Interviewer: Let's open with the chemical problem. The target is the DUF7007 domain-containing protein from Oscillospiraceae, and the site is mixed. One target helix sets charged arginines, a glutamate and a lysine beside greasy valine, alanine and phenylalanine. Nearby lie an oily corner of tryptophan, proline and leucine, and a loop with exposed backbone. How does one small protein suit all of that?

Target sequence: MNWNMILPPETSPWGSVQYCEKVASGIFSVSTASHGGIMVYSELSPLFLPTAWNCGFSFSGWRCFEEDCDAPIVIRELLDRGVLCAPHGMSRAEYEHTIDQSIQHHHPKYWNARVRHEVRVHAAIKRAEEKFR

Starting binder, a 94-residue minibinder: NKKKYEKMIKRIEKKLEKYEKQYKKIKKSFDSKDNSDDQKDQFSSFRRNFGTIVFLYDELKDAFKKGNDEQIERYKTQLEFEMRRFERLARRLQ

This is the structural model for those sequences.
């Protein structure tokens, strides 16, 4: 898969695009007159936890996450994979706290699935490091 | 498909052995120094990246054993992403 070639979305489920910013390869923040969100190219689904992907909706080859309630899920998934950094002028801890509070409030099922996934990753790290003995 | 996946898993296993040696070297260097907060964050991200690769490799093998081609392809894609990231991070940290 070559995701570097993915162009910005031409249309939006929230109306005419007024502003579009590339967040990562194949992932775009879109603003319209009254709404917006994050649009993720549909072929990127393997890079997301299934519970995260399920919080979005499909539109014309994209998986869409509405601003405010759903977009923080994409941000958390990208932070976990080292794709995003905190915005300029904000510490990583502050950014994560804000994002995670929103997710825990609006998407507790996703949050719980992520917690279980993180436990399994940390167990794998520990097993791998014990091999160095 | 079965033989194709077996060859892929063997290639990934060889890469993982190489990454384990690289990770061990970098961890030993990190543990032997006083590190800045930024260096600690970078190593923490690298450690998580390595652990994710180990986790995904185990999941890939389980998906193969169960014959779940959809899951095999998902884990393969995730591994390819994480392994490229590992190579970038390892270059920066050595």
């Amino acid at each position: 898969m070559n995701w570097n070639m993915i162009l910005p979305p031409e249309t939006s489920p929230w109306g005419s695009v007024q502003y579009c910013e590339k967040v990562a390869s194949g992932i775009f923040s879109v603003s319209t007159a009254s709404h917006g969100g994050i649009m993720v190219y549909s072929e990127l689904s393997p890079l997301f936890l299934p519970t995260a992907w399920n919080c979005g909706f499909s539109f014309s080859g994209w998986r869409c996450f509405e601003e405010d309630c759903d977009a923080p899920i994409v941000i958390r998934e990208l932070l976990d994979r080292g794709v995003l950094c905190a915005p300029h002028g904000m510490s990583r801890a502050e950014y994560e706290h804000t994002i995670d509070q929103s997710i825990q409030h609006h998407h507790p099922k996703y949050w719980n699935a992520r917690v279980r996934h993180e436990v399994r990753v940390h167990a794998a790290i520990k097993r791998a490091e014990e091999k160095f003995r | 498909n079965k033989k194709k996946y077996e060859k892929m898993i063997k290639r990934i296993e060889k890469k993982l052995e190489k990454y384990e040696k690289q990770y061990k070297k970098i961890k030993k260097s990190f543990d032997s120094k006083d590190n800045s907060d930024d260096q600690k964050d970078q190593f923490s991200s690298f450690r998580r990246n390595f652990g994710t690769i180990v986790f995904l490799y185990d999941e890939l093998k389980d998906a193969f054993k169960k014959g779940n081609d959809e899951q095999i392809e998902r884990y393969k894609t995730q591994l390819e992403f994480e392994m490229r990231r590992f190579e970038r991070l390892a270059r920066r940290l050595q």

Designer: The starting binder splits the work among three helices. Helix 1 reaches Glu129, Lys131 and Phe132 of the target, helix 2 runs along the target helix and up to Asp80, and helix 3 covers Pro46, Leu47 and Arg81. One caution covers everything that follows: structures and outcomes alike are computed, and no experiment has tested any of them.

Interviewer: Then could you give me your verdict on Y23L + D58Y + E59N: a predicted help, a hindrance, or neither for binding the target? In the binder, Tyr23 hydrogen-bonds Glu129 and packs against Phe132, while Asp58 and Glu59 form salt bridges with the target's Arg127 and Arg120.

Designer: A hindrance, and a large one by prediction, so the starting design remains the incumbent. The model no longer places these three residues with any confidence. Losing two acids that face two arginines may be part of it, but the mutations come together and none can be blamed alone.

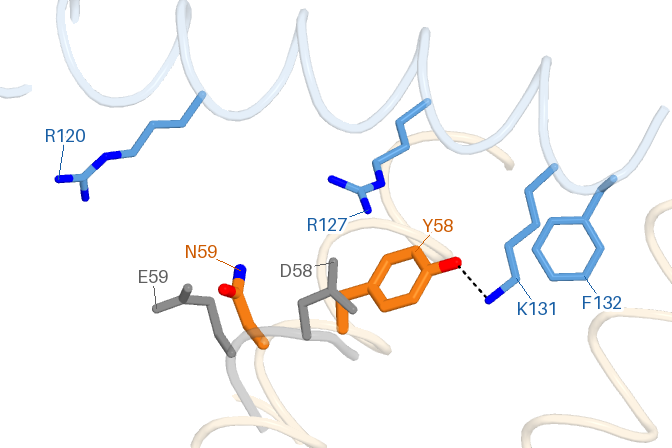
Close-up of D58Y + E59N, with the old side chains in gray, the new ones in orange and target residues Arg120, Arg127, Lys131 and Phe132 in blue. The close-ups each come from a single predicted structure, whose polar contacts are dashed; the description keeps to bonds found in a majority of the models.

Interviewer: Is the R48N variant predicted to bind more tightly than the incumbent? Arg48, in helix 2, hydrogen-bonds the backbone of Asp80, packs on that residue and forms a salt bridge with the target's Glu118.

Designer: Yes, the prediction is tighter binding, and this design becomes the incumbent. That is surprising, because Asn48 makes only faint contact with Val121 and Ile125. The contacts don't explain the gain.

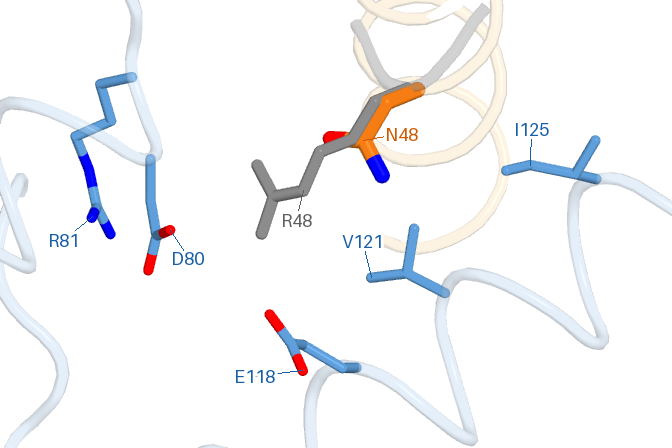
Close-up of R48N beside target residues Asp80, Arg81, Glu118, Val121 and Ile125.

Interviewer: What's the likely effect of R74Q + R84I, both in helix 3? Arg74 packs on the target's Pro46 and hydrogen-bonds the backbone of Phe48. Arg84 has no steady target contact.

Designer: Likely a large loss in predicted binding, so the incumbent stays. Gln74 only grazes Pro50, and Ile84 still touches nothing steadily. Nearby, Thr77 loses Trp3 and Gln78 loses its hydrogen bond to Pro46. The shorter, uncharged Gln74 probably gives up useful contacts, though the pair doesn't isolate it.

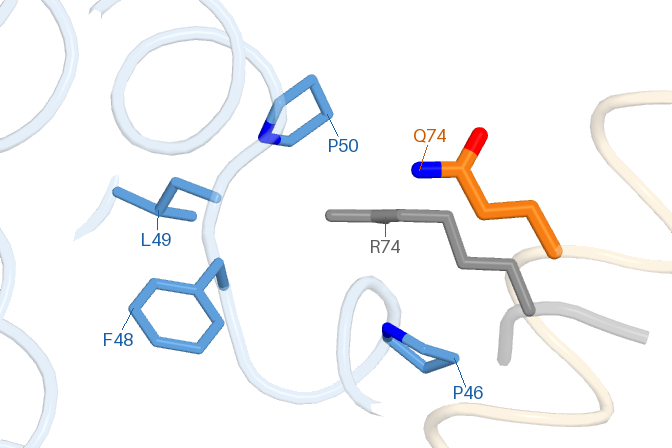
Close-up of R74Q beside target residues Pro46, Phe48, Leu49 and Pro50.

Interviewer: Does R85E leave predicted binding intact? Arg85, also in helix 3, packs on the target's Arg81 and hydrogen-bonds its backbone.

Designer: No, it is predicted to impair binding badly, and the incumbent stands. Glu85 barely meets Gly82 and Val83. This is a single mutation, so the loss belongs to it. The likely reason is that the shorter acid can't replace the arginine's hydrogen bond and packing.

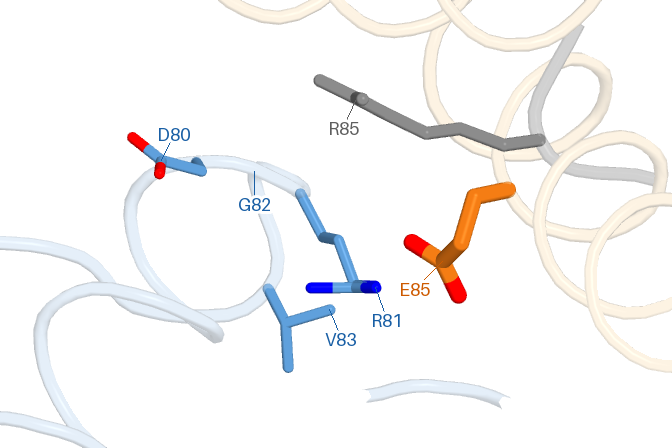
Close-up of R85E beside target residues Asp80, Arg81, Gly82 and Val83.

Interviewer: Verdict on T77I + Q78A? Thr77 packs on the target's Trp3 and Pro46. Gln78 packs on Pro46 and hydrogen-bonds its backbone.

Designer: Beneficial, by prediction, and both mutations are carried forward. Ile77 keeps Trp3 and Pro46 and adds Met1, while Ala78 only brushes Pro46 and Leu47. A greasier residue at 77 plausibly suits this oily corner, but the two changes aren't separated.

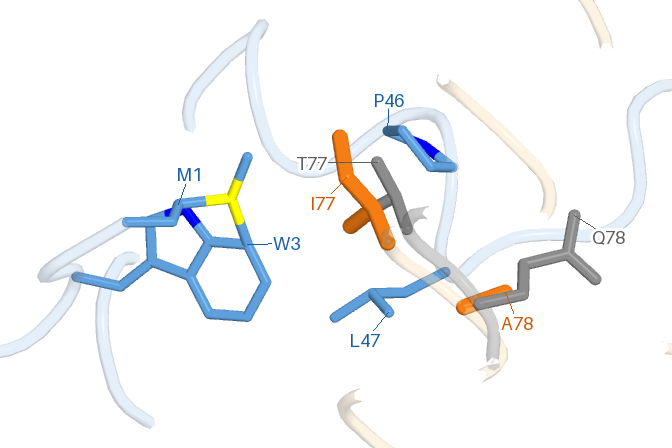
Close-up of T77I + Q78A beside target residues Met1, Trp3, Pro46 and Leu47.

Interviewer: Now S44H + T52S + E82L: a predicted help, a hindrance, or neither? Ser44 has no steady target contact, Thr52 grazes Val121, and Glu82 grazes Arg81.

Designer: A help, in the model's estimate, and this becomes the incumbent. His44 hydrogen-bonds and packs on Arg92, Ser52 packs on Arg81, and Leu82 packs on Leu47. Leu82 meeting Leu47 is a sensible greasy match. Still, the whole pose shifts, with Asp41 now reaching Cys85, Ala86 and Arg92, so credit can't be divided.

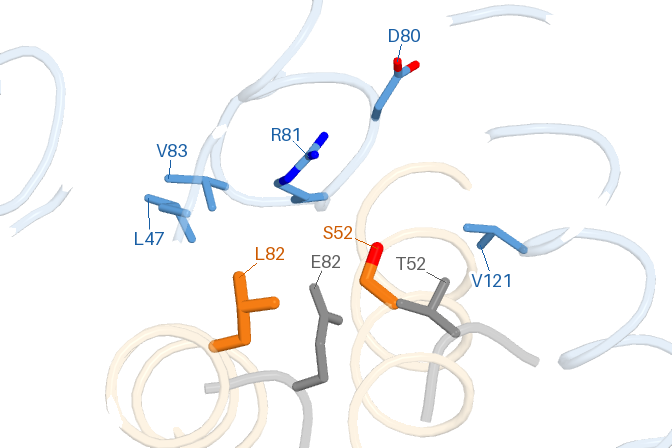
Close-up of T52S + E82L beside target residues Leu47, Asp80, Arg81, Val83 and Val121.

Interviewer: Is the K24E + Q42V variant predicted to bind more tightly than that? Lys24 in helix 1 packs on the target's Phe132, and Gln42 in helix 2 lightly touches Cys85.

Designer: No, predicted binding is essentially unchanged, and the incumbent stays. Glu24 still packs on Phe132 and Val42 still only touches Cys85. Phe132 is uncharged, which may be why the sign of the charge at 24 matters little.

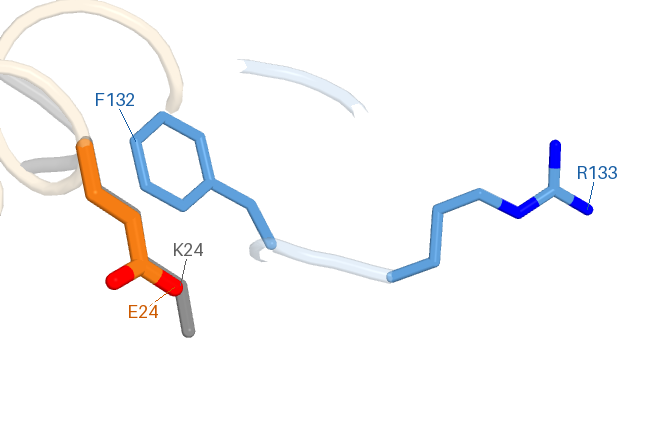
Close-up of K24E beside target residues Phe132 and Arg133.

Interviewer: What's the likely effect of N49V + S52G + E80W? Asn49 packs on the target's Gly82 and hydrogen-bonds the backbone of Arg81. Ser52 packs on Arg81, and Glu80 just touches Met1.

Designer: Likely a large loss in predicted binding, so the incumbent holds. Trp80 does pack on Met1 and Trp3, but Val49 keeps only Gly82 and Gly52 barely meets Val121. The hydrogen bond that valine can't make is a reasonable suspect. It isn't proven, since three mutations arrive at once.

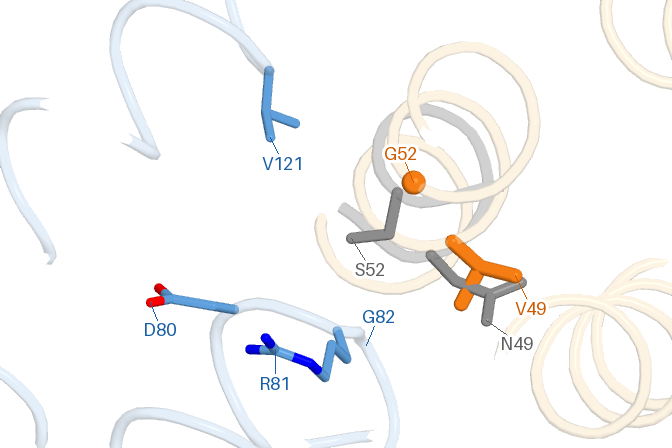
Close-up of N49V + S52G beside target residues Asp80, Arg81, Gly82 and Val121.

Interviewer: Does S52W on its own leave predicted binding intact? Ser52 packs on Arg81.

Designer: Yes, essentially untouched in the predictions, and the incumbent is kept. Trp52 packs on Arg81 and Val121 and hydrogen-bonds Glu118 and the backbone of Asp80. Meanwhile Asn49 loses its packing on Gly82, which may offset the gains.

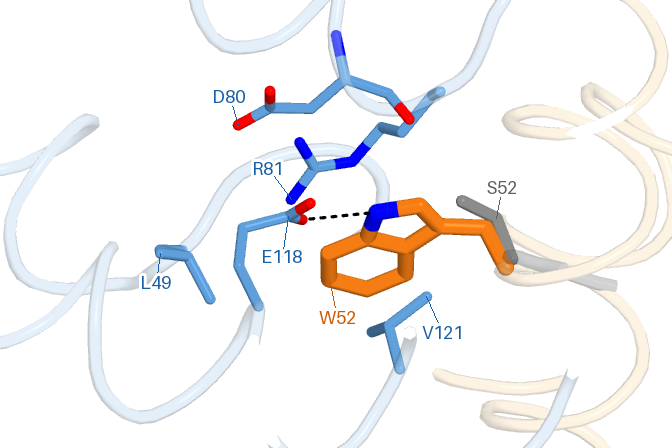
Close-up of S52W beside target residues Leu49, Asp80, Arg81, Glu118 and Val121.

Interviewer: Verdict on V54L? Val54, in the middle of helix 2, packs on the target's Ala124 and Ala128.

Designer: Neutral, as predicted, with no change of incumbent. Leu54 keeps Ala124 and trades Ala128 for Ile125. One greasy contact replaces another, which probably explains the tie.

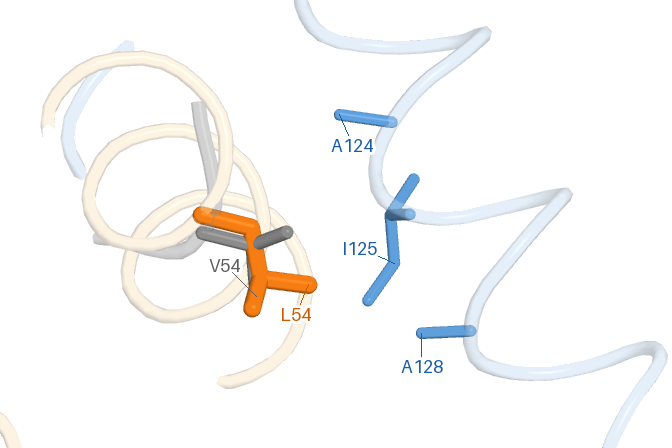
Close-up of V54L beside target residues Ala124, Ile125 and Ala128.

Interviewer: And V54I + F55L: a predicted help, a hindrance, or neither? Phe55 packs on the target's His117, Arg120 and Val121.

Designer: Neither, really, on the computed evidence, and the incumbent stays. Ile54 holds Ala124, and Leu55 holds Arg120 and Val121 but lets go of His117. The side chains remain greasy, so an aromatic ring at 55 doesn't look essential.

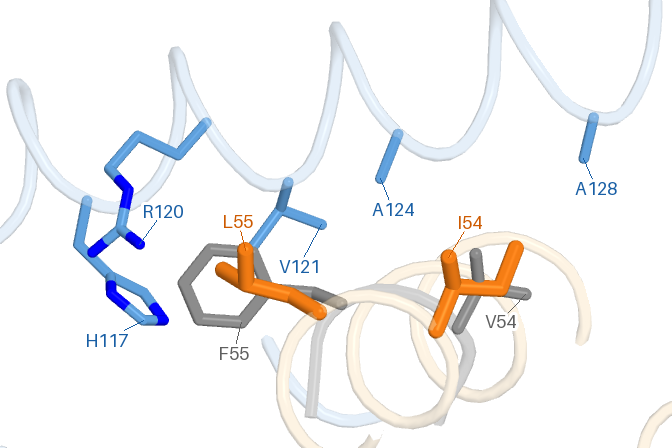
Close-up of V54I + F55L beside target residues His117, Arg120, Val121, Ala124 and Ala128.

Interviewer: Is the I77L + R84Y variant predicted to bind more tightly than the incumbent? Ile77 packs on Trp3 and Pro46, and Arg84 now hydrogen-bonds the target's Asn2.

Designer: No, the prediction is essentially level, and the incumbent remains. Leu77 packs on the same two residues, while Tyr84 hydrogen-bonds Asn4 instead. Each position seems to replace what it gives up.

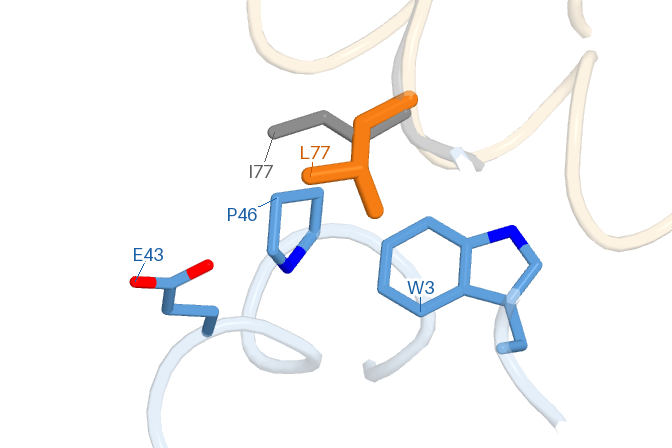
Close-up of I77L beside target residues Trp3, Glu43 and Pro46.

Interviewer: What's the likely effect of D41S? Asp41, in helix 2, forms a salt bridge with the target's Arg92, packs on Cys85 and Arg92, and hydrogen-bonds the backbone of Ala86.

Designer: Likely no real change in predicted binding, so Asp41 stays. Ser41 gives up the salt bridge but still packs on Arg92 and hydrogen-bonds it, through its own backbone as well. Those remaining polar contacts may be enough.

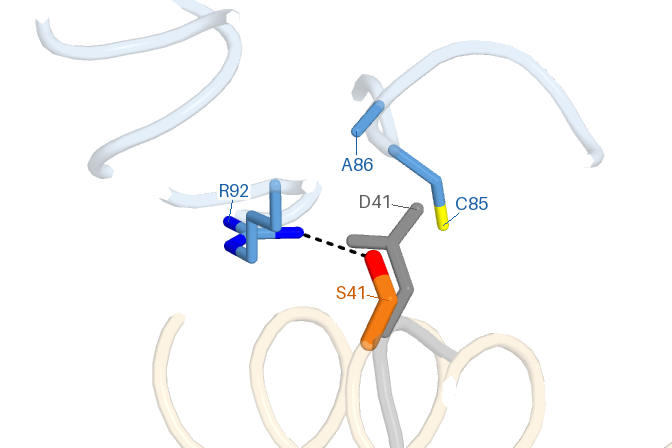
Close-up of D41S beside target residues Cys85, Ala86 and Arg92.

Interviewer: Does K24A + D41N + F50I leave predicted binding intact? Phe50, in helix 2, packs on the target's Ile125, Ala128 and Phe132. We've met the other two.

Designer: Yes, essentially untouched by prediction, and the incumbent stays. Ala24 still packs on Phe132, but Asn41 and Ile50 make only light contact. Helix 1 picks up some slack, with Glu20 packing on Lys131 and Lys21 on Phe132, which may balance the losses.

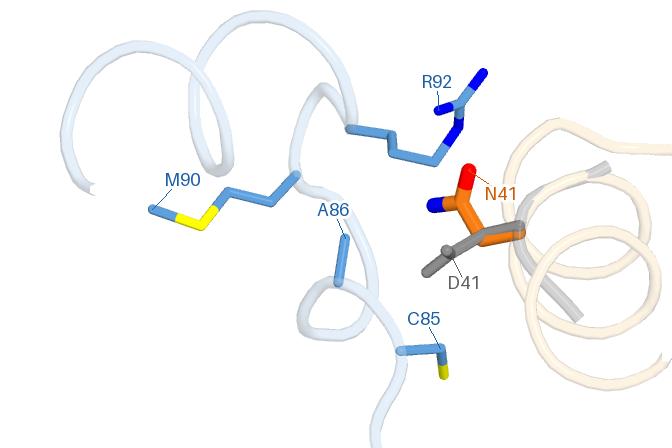
Close-up of D41N beside target residues Cys85, Ala86, Met90 and Arg92.

Interviewer: Verdict on D41E + R47K + R74K? Arg47 packs on Ile125 and forms a salt bridge with Glu129. Arg74 packs on Pro46 and hydrogen-bonds Ser45, including its backbone.

Designer: Neutral, according to the model, and nothing is carried forward. Glu41 keeps the salt bridge with Arg92, Lys47 just touches Ile125, and Lys74 still packs on Pro46. Each mutation preserves charge, which probably limits the damage.

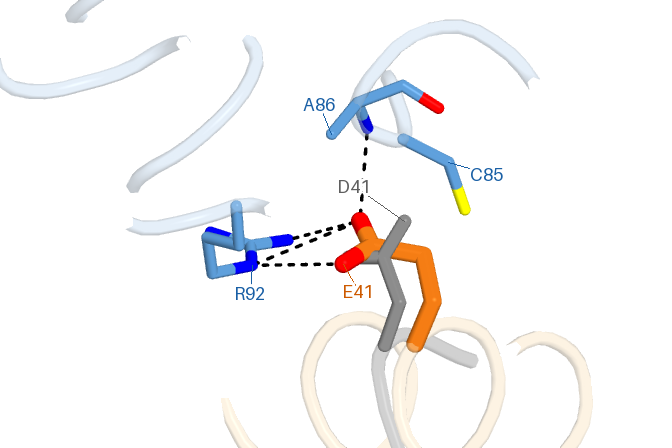
Close-up of D41E beside target residues Cys85, Ala86 and Arg92.

Interviewer: E20W, then: a predicted help, a hindrance, or neither? Glu20 packs on Phe132.

Designer: Neither, the predictions say, and the incumbent holds. Trp20 packs on Ala128, Glu129 and Phe132 and hydrogen-bonds the backbone of Phe132. However, Tyr23 loses its contacts with Glu129 and Phe132, so the bulky ring may simply displace its neighbour.

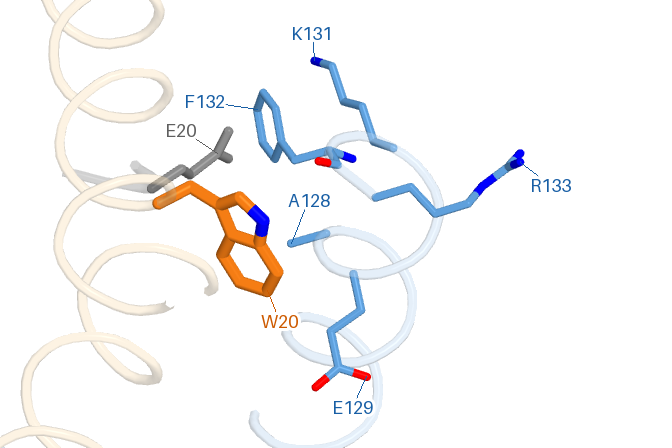
Close-up of E20W beside target residues Ala128, Glu129, Lys131, Phe132 and Arg133.

Interviewer: Is E59Q + E80K predicted to give tighter binding than the incumbent? Glu59 has its salt bridge with Arg120, and Glu80 barely reaches Met1.

Designer: No, binding is predicted to be about the same, and the incumbent stays. Gln59 swaps the salt bridge for a hydrogen bond to Arg120, and Lys80 packs on Trp3. Staying polar opposite Arg120 may suffice.

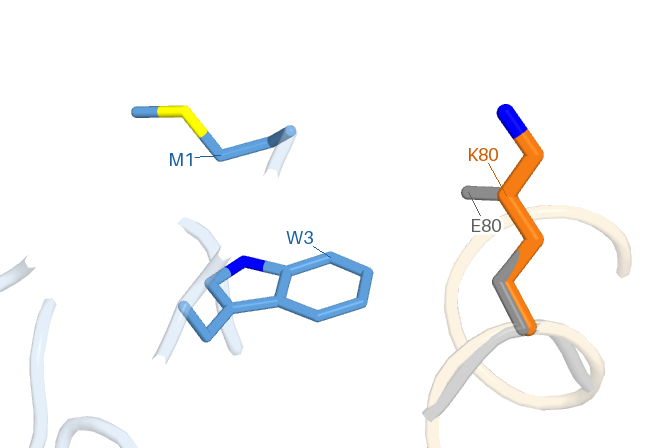
Close-up of E80K beside target residues Met1 and Trp3.

Interviewer: What's the likely effect of S52E, with Ser52 packed on Arg81?

Designer: Likely no real change, in computed terms, so Ser52 is kept. Glu52 forms a salt bridge with Arg81 and hydrogen-bonds His117, but it also sits near Glu118. That like-charge repulsion may cancel the benefit.

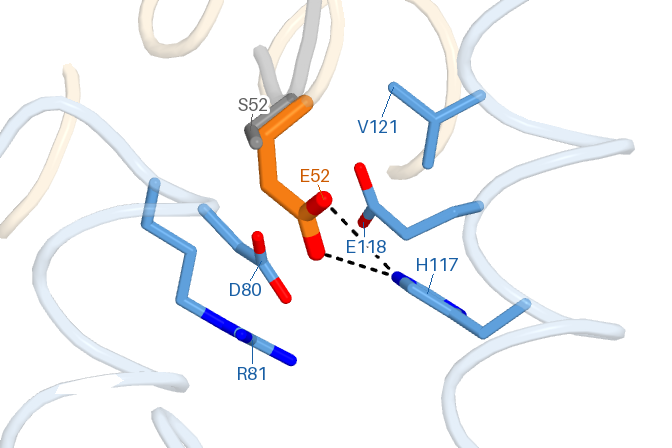
Close-up of S52E beside target residues Asp80, Arg81, His117, Glu118 and Val121.

Interviewer: Does Y23V + V54I leave predicted binding intact? Tyr23 hydrogen-bonds Glu129 and packs on it and on Phe132. Val54 packs on Ala124 and Ala128.

Designer: Yes, essentially untouched in the model, and the incumbent stays. Val23 has no steady contact, and Lys24 and Lys27 lose theirs too, while Ile54 keeps both alanines. Those losses at helix 1 appear to cost little, which suggests that this edge contributes modestly.

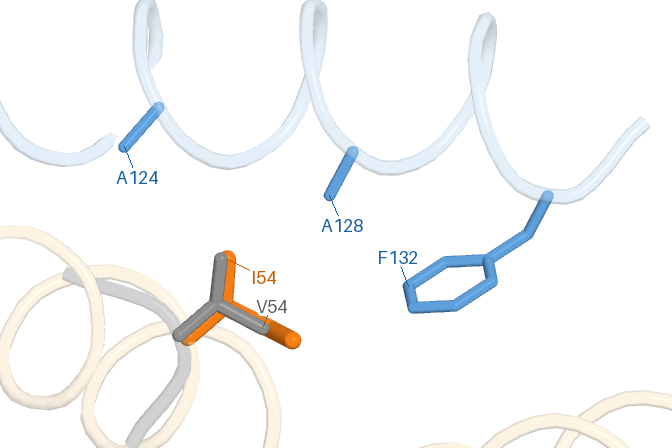
Close-up of V54I beside target residues Ala124, Ala128 and Phe132.

Interviewer: So which design finishes on top?

Designer: The one that S44H + T52S + E82L produces, which also carries R48N and T77I + Q78A. It is predicted to be far better than the starting binder, with a confidently modelled interface.

Final binder: NKKKYEKMIKRIEKKLEKYEKQYKKIKKSFDSKDNSDDQKDQFHSFRNNFGSIVFLYDELKDAFKKGNDEQIERYKIALEFLMRRFERLARRLQ

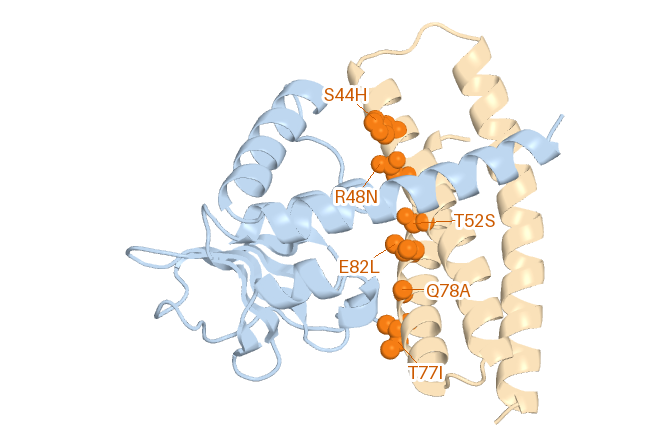
The whole final complex, with the target in pale blue, the binder in pale orange and the side chains that differ from the start as orange spheres.

Interviewer: What, then, does this target want from a binder?

Designer: The predictions favor a greasy helix 3 against Trp3, Pro46 and Leu47. Ile or Leu serves at 77, and Leu82 and Phe81 fill in around it. The same helix needs Arg85, which in the final model hydrogen-bonds the backbone of Gly82 and Val83. At 74, a long, positively charged side chain looks safest: Lys is tolerated, while Gln appears only in a failing pair.

Interviewer: And helix 2?

Designer: The predictions favor greasy side chains at 54 and 55, where Val, Leu or Ile and Phe or Leu all hold up. Asn49 is worth keeping for its hydrogen bond to Arg81's backbone, though that rests on a combined design. Asn is favored over Arg at 48. Position 59 should stay polar towards Arg120, whereas 41 and 52 accept quite varied side chains.

Interviewer: What should a designer avoid?

Designer: Above all, an acid at 85, the one severe predicted loss pinned to a single mutation. Be wary, with less certainty, of losing Asp58 and Glu59 together, of Gln at 74 and of Val at 49. And don't count contacts as profit: Trp at 20 or 52 adds several, yet neither is predicted to improve binding.